# Reading a nanobody interface on a Paenibacillus kinase

The target is a serine/threonine protein kinase from Paenibacillus, possibly a single domain of the full protein.

Target sequence: MKEYRLPEHAVKIGSGQQGTVYRIAADRCVKLYAKARYAELECEAYCRAEGSPILPDLYEAGADYIIMEYLDGETMQSRLRRTGRLTREDAAQILDTLDEMKKRKFARIDIALFHLFFYRGGKMKIIDLVHAYSQYCAVPIVLTEGLRRMNLLESFLEHVEALDSKRLRDWDELIKRSG

The binder is a 126-residue nanobody (VHH), with this starting sequence: QVQLVETGGGLVQPGGSLRLSCTASGFTFEFYEMRWVRQAPGKGLEWLSGIKSLGSVTTYADSVKGRFTISRDNAKNTLYLQMNSLQPDDTAVYFCAATPGFYSAFWYDLDLMKYWGQGTQVTVSS

Here is the predicted structure of the unmutated complex.
């Protein structure tokens, strides 16, 4: 099995239970996985959702690593904490991202605010696809819990009602079924 | 040996302008997010502005928004702060600081700064 050799100038930019992410070039980072299974799941997700505008470019994949586009944009979490409010346009961008996940048939239609990045051209990008197809979640629980902890959940739901009222009814029905 | 060296401070009259520079060495500058931070006499550190490693995003504290402009030139390993419409309460020691830019970090979280400059004095006085 070939192991990824981390260059000396690499800089750690994130870590968690899945593994560790390092900046290795101006436009690239490497994710080194704690388990080969995580690499397999995330690589499969990139393949299944290939061409989606919300994905970073994937440059290389190995048994226990991937090399992907470094995203230099602000996260949604950082933006919301900086401004203290969630606009109708912010809500629309979140919904568009969830809709793209649905279009790509993600099993997990959910995203943490710190994994949702502003990108050039008014676009959004996401990271952390390990569970995109391997965990089923039709209601954005992590997203809404993140908003609740920032006291922005009510504002978000008001905007969702205005933008797509059927969405709230669908989420309520899915919550009832999971109970 | 890592170094961040600020220059461009000095004495200026109210309403005046200054441009600060911060020259980096000893690390891969383009991999780091940069911040400007100041400390007024007898006060704590105040975050002013931040810039992502490739310059794609800039942010400002409300106290300086519209008056100060952060920029960087990665080819010269240099960070800049253009300060316009300076007022007496802008008097402070100004520091640049660098962080790898952890995905979960916030712009104003000074505890995550890995490298600090020594500071340059800015005095705004009649």
């Amino acid at each position: 099995m070939k192991e990824y050799r981390l260059p000396e100038h690499a800089v750690k930019i994130g870590s968690g239970q899945q593994g560790t992410v390092y900046r290795i070039a101006a436009d690239r980072c490497v994710k080194l996985y704690a388990k080969a299974r995580y690499a397999e799941l995330e690589c499969e997700a990139y393949c299944r959702a290939e061409g989606s505008p919300i994905l970073p470019d994937l440059y290389e994949a190995g048994a226990d690593y991937i090399i992907m586009e470094y995203l230099d944009g602000e996260t949604m979490q950082s933006r919301l904490r900086r401004t203290g409010r969630l606009t109708r346009e912010d809500a629309a961008q979140i919904l568009d991202t969830l809709d793209e996940m649905k279009k790509r048939k993600f099993a997990r239609i959910d995203i943490a605010l710190f994994h949702l990045f502003f990108y050039r051209g008014g676009k959004m990008k996401i990271i952390d696809l390990v569970h995109a197809y391997s965990q089923y979640c039709a209601v954005p629980i992590v997203l809404t819990e993140g908003l609740r902890r920032m006291n922005l959940l009510e504002s978000f739901l008001e905007h969702v009602e205005a933008l797509d009222s059927k969405r709230l009814r669908d989420w309520d029905e899915l919550i009832k079924r999971s109970g | 040996q890592v170094q961040l060296v600020e220059t461009g401070g000095g004495l200026v009259q109210p309403g005046g302008s200054l441009r600060l520079s911060c020259t980096a060495s000893g690390f891969t500058f383009e991999f780091y997010e940069m911040r400007w931070v100041r400390q007024a006499p007898g006060k704590g550190l105040e975050w002013l502005s931040g810039i992502k490693s490739l310059g794609s995003v800039t942010t400002y504290a409300d106290s300086v928004k519209g008056r100060f402009t952060i920029s960087r030139d990665n080819a010269k390993n240099t960070l800049y702060l253009q300060m316009n419409s300076l007022q007496p309460d802008d008097t402070a020691v100004y520091f640049c600081a660098a962080t790898p830019g952890f995905y979960s970090a916030f712009w104003y979280d000074l505890d995550l700064m890995k490298y600090w400059g020594q500071g340059t004095q800015v005095t705004v006085s009649s």

The site spans the target's strand residues V11 to S15 and R23 to A25, a loop carrying D72, G73 and E74, and a helix bearing Q77, S78, R81 and R82. The binder's CDR1 loop meets the strands, CDR2 gathers around D72, and CDR3 reaches both strands and helix. Numbering is sequential along each chain and follows no antibody scheme.

All structures and effects here come from computation, not from experiment.

## Step 1: L54H/Y103R

L54H/Y103R is predicted to be damaging relative to the starting design. Beforehand, binder L54 lies against target A26 and D72, while binder Y103 pairs its backbone with target I13 and nestles among I13, Y70, F117 and I127. The variant cannot be placed reliably. Arginine plausibly suits those largely nonpolar surroundings poorly, but either edit could be responsible.

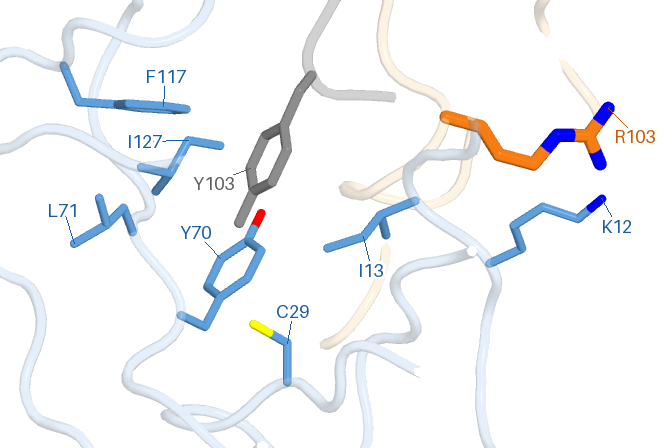
Y103R laid onto the earlier design's pose, with the old side chain gray, the new one orange and target residues, including I13, Y70, F117 and I127, blue. Only one of the repeated predictions is pictured each time, with dashes for its possible hydrogen bonds; the text counts only contacts that most of the models share.

## Step 2: L54I/T59Y

The calculation disfavors L54I/T59Y, so the start remains the running best. Isoleucine moves a branch closer to the binder's backbone beside target D72, and tyrosine adds bulk where binder T59 touches target R82. Either might disturb the fit, but the new pose is too uncertain to tell.

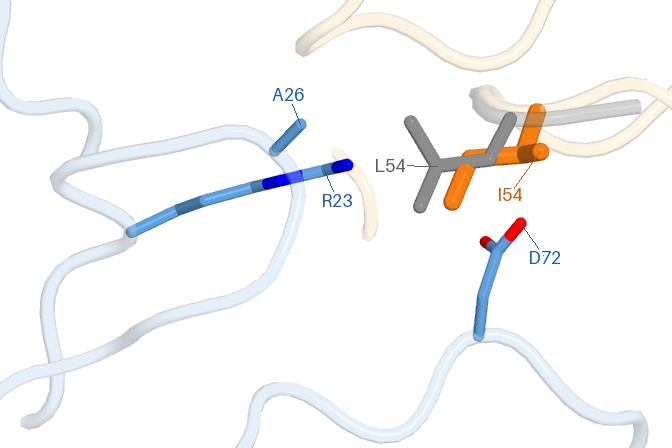
L54I beside target R23, A26 and D72.

## Step 3: F102W

F102W comes out ahead in the prediction and becomes the running best. The binder's phenylalanine touches only target I13, whereas tryptophan extends across K12, I13 and G14. Glycine leaves the strand's backbone accessible to a flat ring, and this broader coverage probably gives tryptophan its edge over phenylalanine.

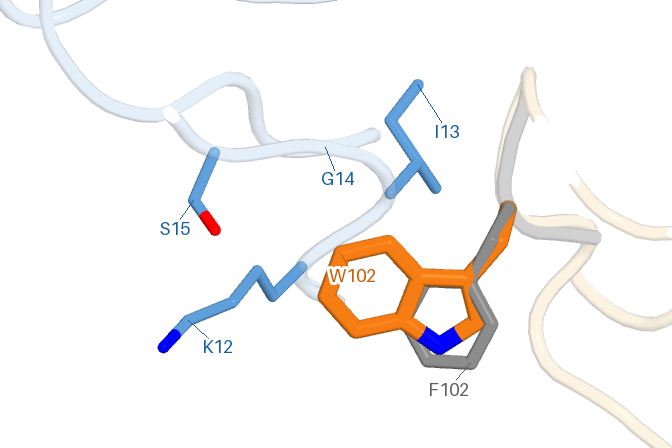
F102W with target K12, I13, G14 and S15.

## Step 4: L54W

The predicted effect of L54W is strongly negative. In the running best, the binder's leucine rests on target A26 and D72, and its backbone hydrogen-bonds to D72. No dependable pose emerges with tryptophan, which may be too bulky to let CDR2 settle there.

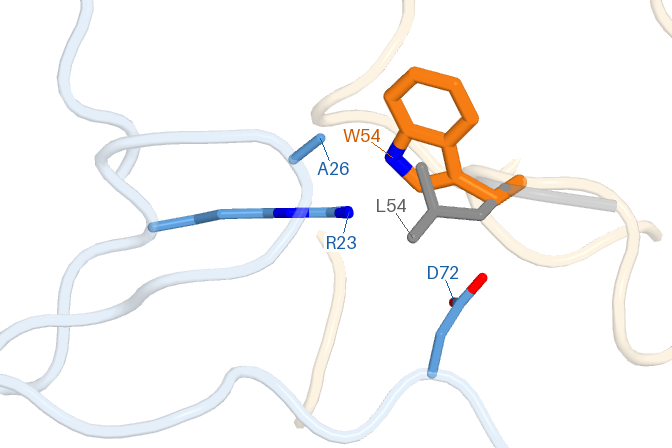
L54W near target R23, A26 and D72.

## Step 5: V57Y

V57Y falls far behind in the prediction. Binder V57 sits against G73 and E74 of the target loop, and the tyrosine variant has no trustworthy placement. A reasonable inference is that a long aromatic side chain crowds a spot where compact valine fits.

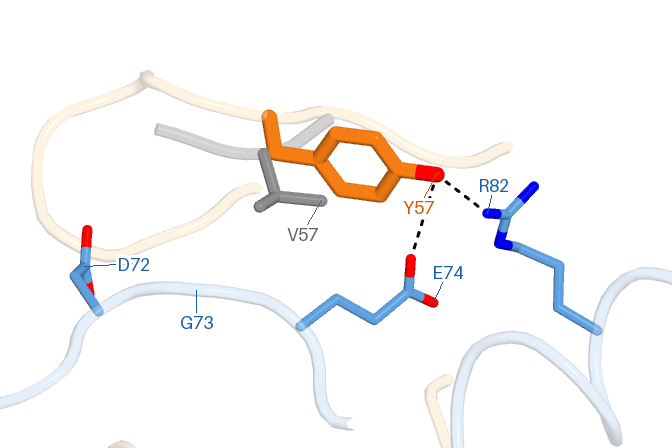
V57Y with target D72, G73, E74 and R82.

## Step 6: E30S/F31D/K52S/W107Y

E30S/F31D/K52S/W107Y is heavily disfavored by the calculation. Before the edits, the backbone of binder E30 hydrogen-bonds to target R23, and binder F31 covers target H9, V11, R23, I24 and A25. Binder K52 leans on target D72, while binder W107 hydrogen-bonds to target E74 and S78 and touches R82.

The variant's pose is unresolved. Aspartate on the partly hydrophobic strand surface is a likely liability, because burying a charge costs it favorable contact with water. With all three loops altered, however, the blame cannot be assigned.

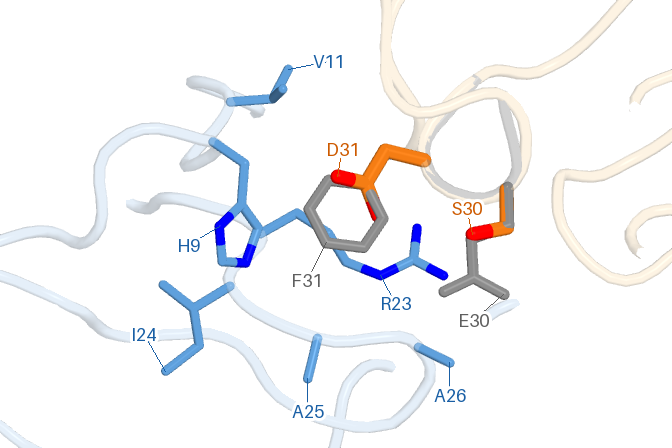
F31D and E30S laid onto the earlier design's pose, with target H9, V11, R23, I24 and A25.

## Step 7: S104G/Y108D

S104G/Y108D is predicted to be highly advantageous, and both edits join W102 in the running best. Binder S104 has no steady partner, but G104 makes a backbone hydrogen bond to target Q77. At binder position 108, a hydrogen bond to target R81 becomes a salt bridge. Binder W102 also reaches target S15, and binder Y103 reaches target V21.

Glycine permits backbone angles that other residues resist, which may help CDR3 settle, and aspartate complements arginine's positive charge. The gain belongs to the pair, since neither edit is tested alone.

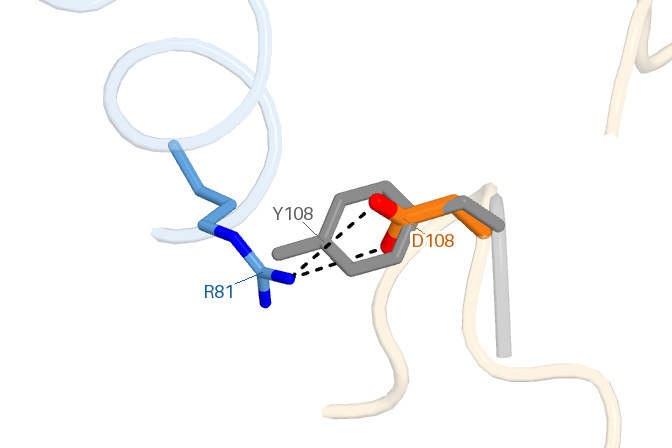
Y108D with target R81.

## Step 8: K52N

K52N comes out far behind in the prediction. The binder's lysine lies against target D72, and asparagine instead hydrogen-bonds to both its backbone and its side chain. Meanwhile, binder S56 loses a hydrogen bond to D72, and binder V57 leaves target G73 and E74. Removing a positive charge beside this acidic loop, and unsettling the neighbors, may cost more than the new bonds return.

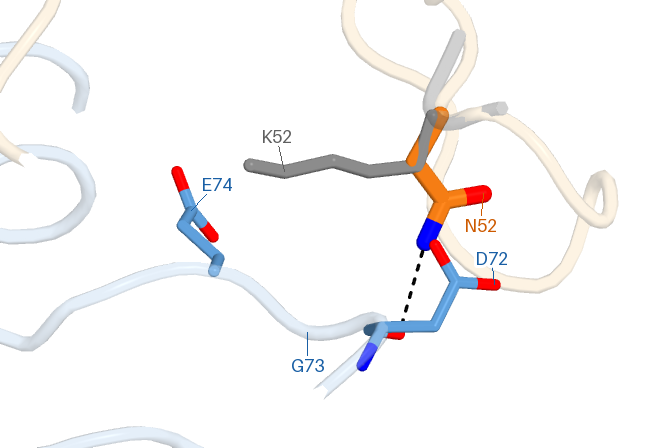
K52N beside target D72, G73 and E74.

## Step 9: S56E/W102V

S56E/W102V is predicted to be tolerated, finishing about level, and the running best is unchanged. Binder E56 gives up serine's hydrogen bonds to target D72, and binder V102 keeps only I13 of the target stretch from K12 to S15. Binder V57 also loses target G73 and E74, and binder Y103 loses target V21.

These losses do not explain an even result. The edits might offset each other, but a large ring at binder position 102 appears dispensable in this combination.

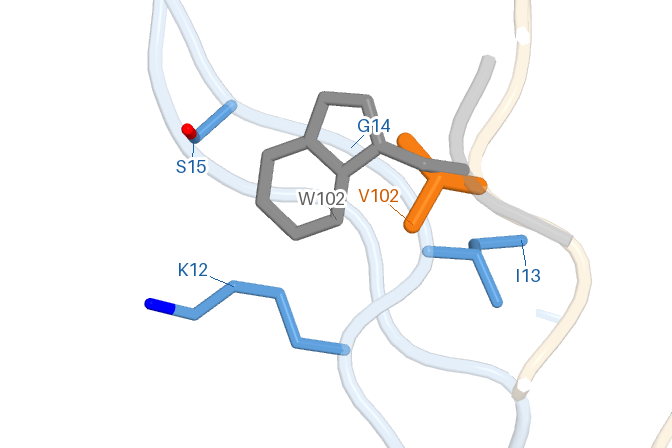
W102V with target K12, I13, G14 and S15.

## Step 10: P100F

The calculation strongly disfavors P100F. Both binder residues touch target V11, so the contacts offer no explanation. Possibly the phenyl ring is too large for this position near the base of CDR3.

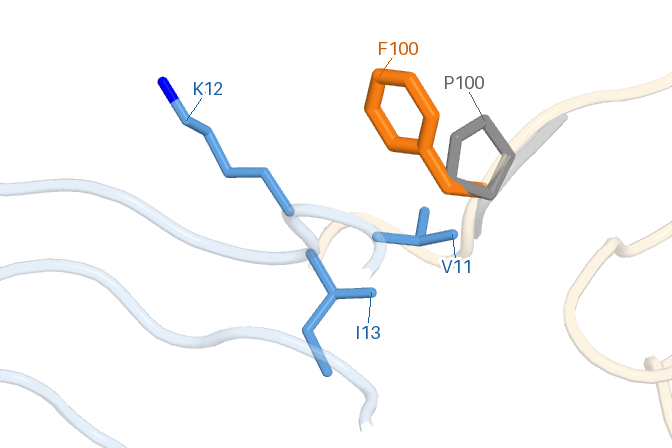
P100F near target V11, K12 and I13.

## Step 11: F31L/S56R/P100N/F106Y

The predicted effect of F31L/S56R/P100N/F106Y is positive, and all four edits are carried forward. Binder N100 keeps the contact with target V11 and adds a hydrogen bond to the K12 backbone. Binder L31 retains target V11, I24 and A25 but releases H9 and R23. Binder Y106 meets target Q77, S78 and R81 just as phenylalanine does, and binder K52 gains target G73.

Other changes look unhelpful. Binder R56 trades hydrogen bonds to target D72 for a place near the like charge of target R120. Backbone hydrogen bonds also vanish between binder E30 and target R23, and from binder S53 and L54 to target D72. Asparagine's new bond may help offset these costs, but this step supports only the combination.

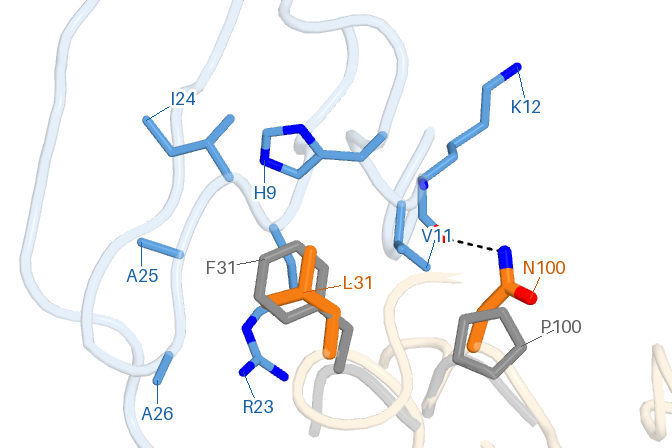
F31L and P100N with target residues including V11, K12, R23, I24 and A25.

## Step 12: W102P/Y106F

W102P/Y106F is predicted to be damaging. Where the binder's tryptophan spans target K12 to G14, proline only grazes I13. Binder F106 preserves tyrosine's helix contacts. Elsewhere, binder G104 loses its bond to target Q77, binder Y103 exchanges target V21 for Y70, and binder L31 picks up target R23.

Since valine at position 102 is tolerated alongside S56E, proline's constrained backbone is a more plausible cause than small size alone. A cost from Y106F cannot be excluded.

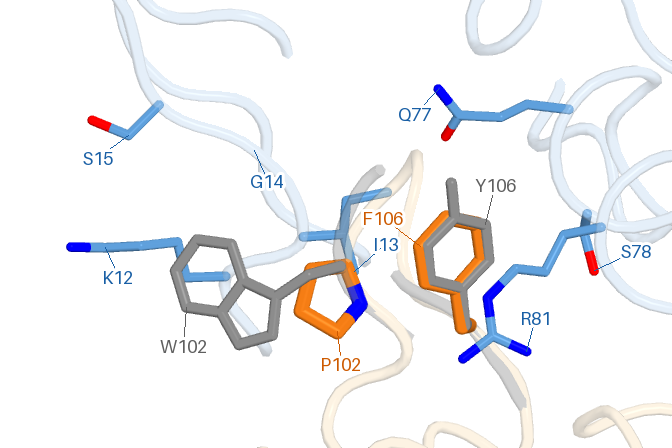
Y106F and W102P with target K12 to S15, Q77, S78 and R81.

## Step 13: L31D/L54K/R56S/Y103V

In the prediction, L31D/L54K/R56S/Y103V trails the running best by a wide margin. Charged residues replace the binder leucines that cover target V11, I24 and A25 and target A26 and D72. Valine removes the binder ring that meets target I13, V21, F117 and I127.

No credible pose results. Lost nonpolar packing probably outweighs any relief from removing binder R56 near target R120, although the individual effects are unknown.

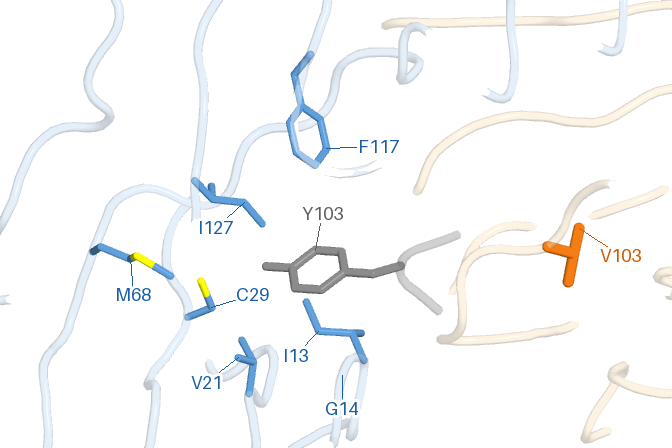
Y103V laid onto the earlier design's pose, with target residues including I13, V21, F117 and I127.

## Step 14: L54N/Y106D

L54N/Y106D has a large negative predicted effect. Binder N54 hydrogen-bonds to target D72 but lacks leucine's contact with A26. Binder D106 forms a salt bridge with target R81 while giving up tyrosine's contacts with Q77 and S78. Among other shifts, binder D108 loses its own bridge to R81, binder W107 loses its bond to S78, and binder E33 ends up near the like-charged target D72.

The binder's aspartates may be competing for one arginine, though L54N could share the blame. A new salt bridge has to be weighed against whatever it displaces.

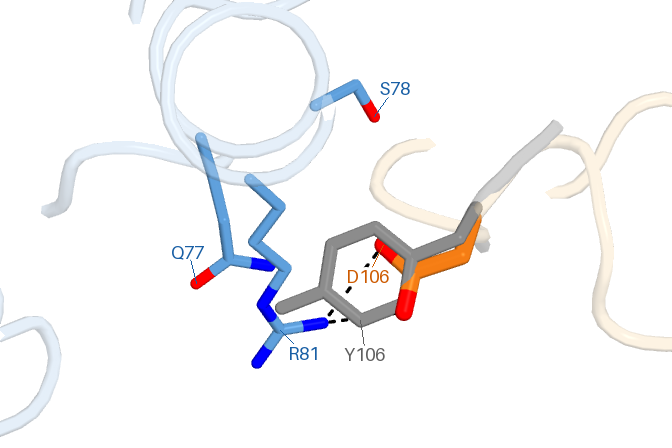
Y106D beside target Q77, S78 and R81.

## Step 15: L31F

L31F is disfavored by the calculation, so leucine stays. Phenylalanine keeps target V11, I24 and A25 and adds R23, and backbone hydrogen bonds return from binder E30 to target R23 and from binder L54 to target D72. The richer contacts do not account for the decline. Still, this single reversal isolates a predicted preference for leucine in this background.

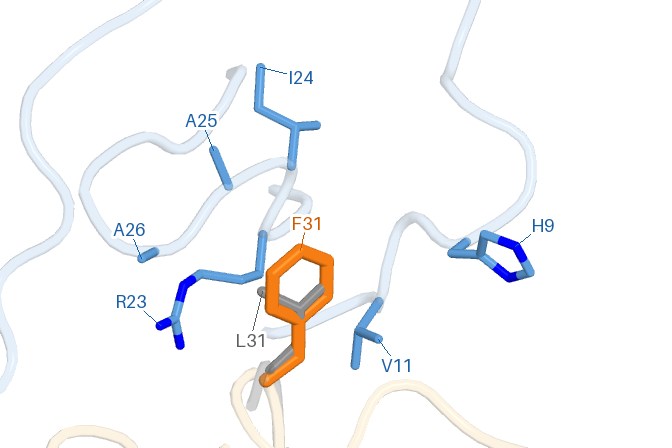
L31F with target H9, V11 and R23 to A26.

## The resulting design

The overall best is the design from step 11, which comes out far ahead of the start in the prediction and has a confidently modelled interface. It carries F31L/S56R/P100N/F102W/S104G/F106Y/Y108D.

Final sequence: QVQLVETGGGLVQPGGSLRLSCTASGFTFELYEMRWVRQAPGKGLEWLSGIKSLGRVTTYADSVKGRFTISRDNAKNTLYLQMNSLQPDDTAVYFCAATNGWYGAYWDDLDLMKYWGQGTQVTVSS

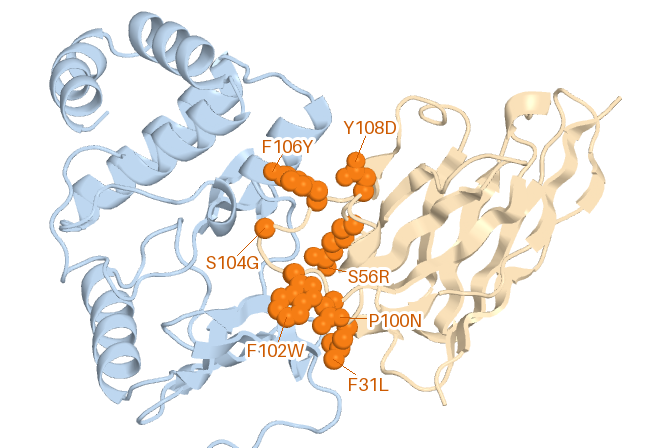
The whole final complex, with the target pale blue, the binder pale orange and the side chains that differ from the start as orange spheres.

## What this target wants from a binder

Along the strands, the predictions favor well-fitted, largely nonpolar packing. Binder L31 covers target V11, I24 and A25, while binder Y103 pairs with the backbone of target I13 and contacts V21, F117 and I127. At binder position 102, tryptophan is preferred to phenylalanine, though valine is tolerated in one combination. Binder N100, favored as part of a group, offers a small polar side chain to the target's K12 backbone.

At the helix, the favored binder combines G104, whose backbone bonds to target Q77, with D108 opposite target R81. It also keeps an aromatic ring at position 106 and W107 as a hydrogen-bond partner for target E74 and S78. Around the target's D72 loop, the predictions favor retaining binder K52, L54 and V57.

They disfavor large aromatics at binder positions 54, 57 and 100, and asparagine at 52. Combined edits also caution, less directly, against aspartate at 31 or 106, proline at 102 and loss of the ring at 103.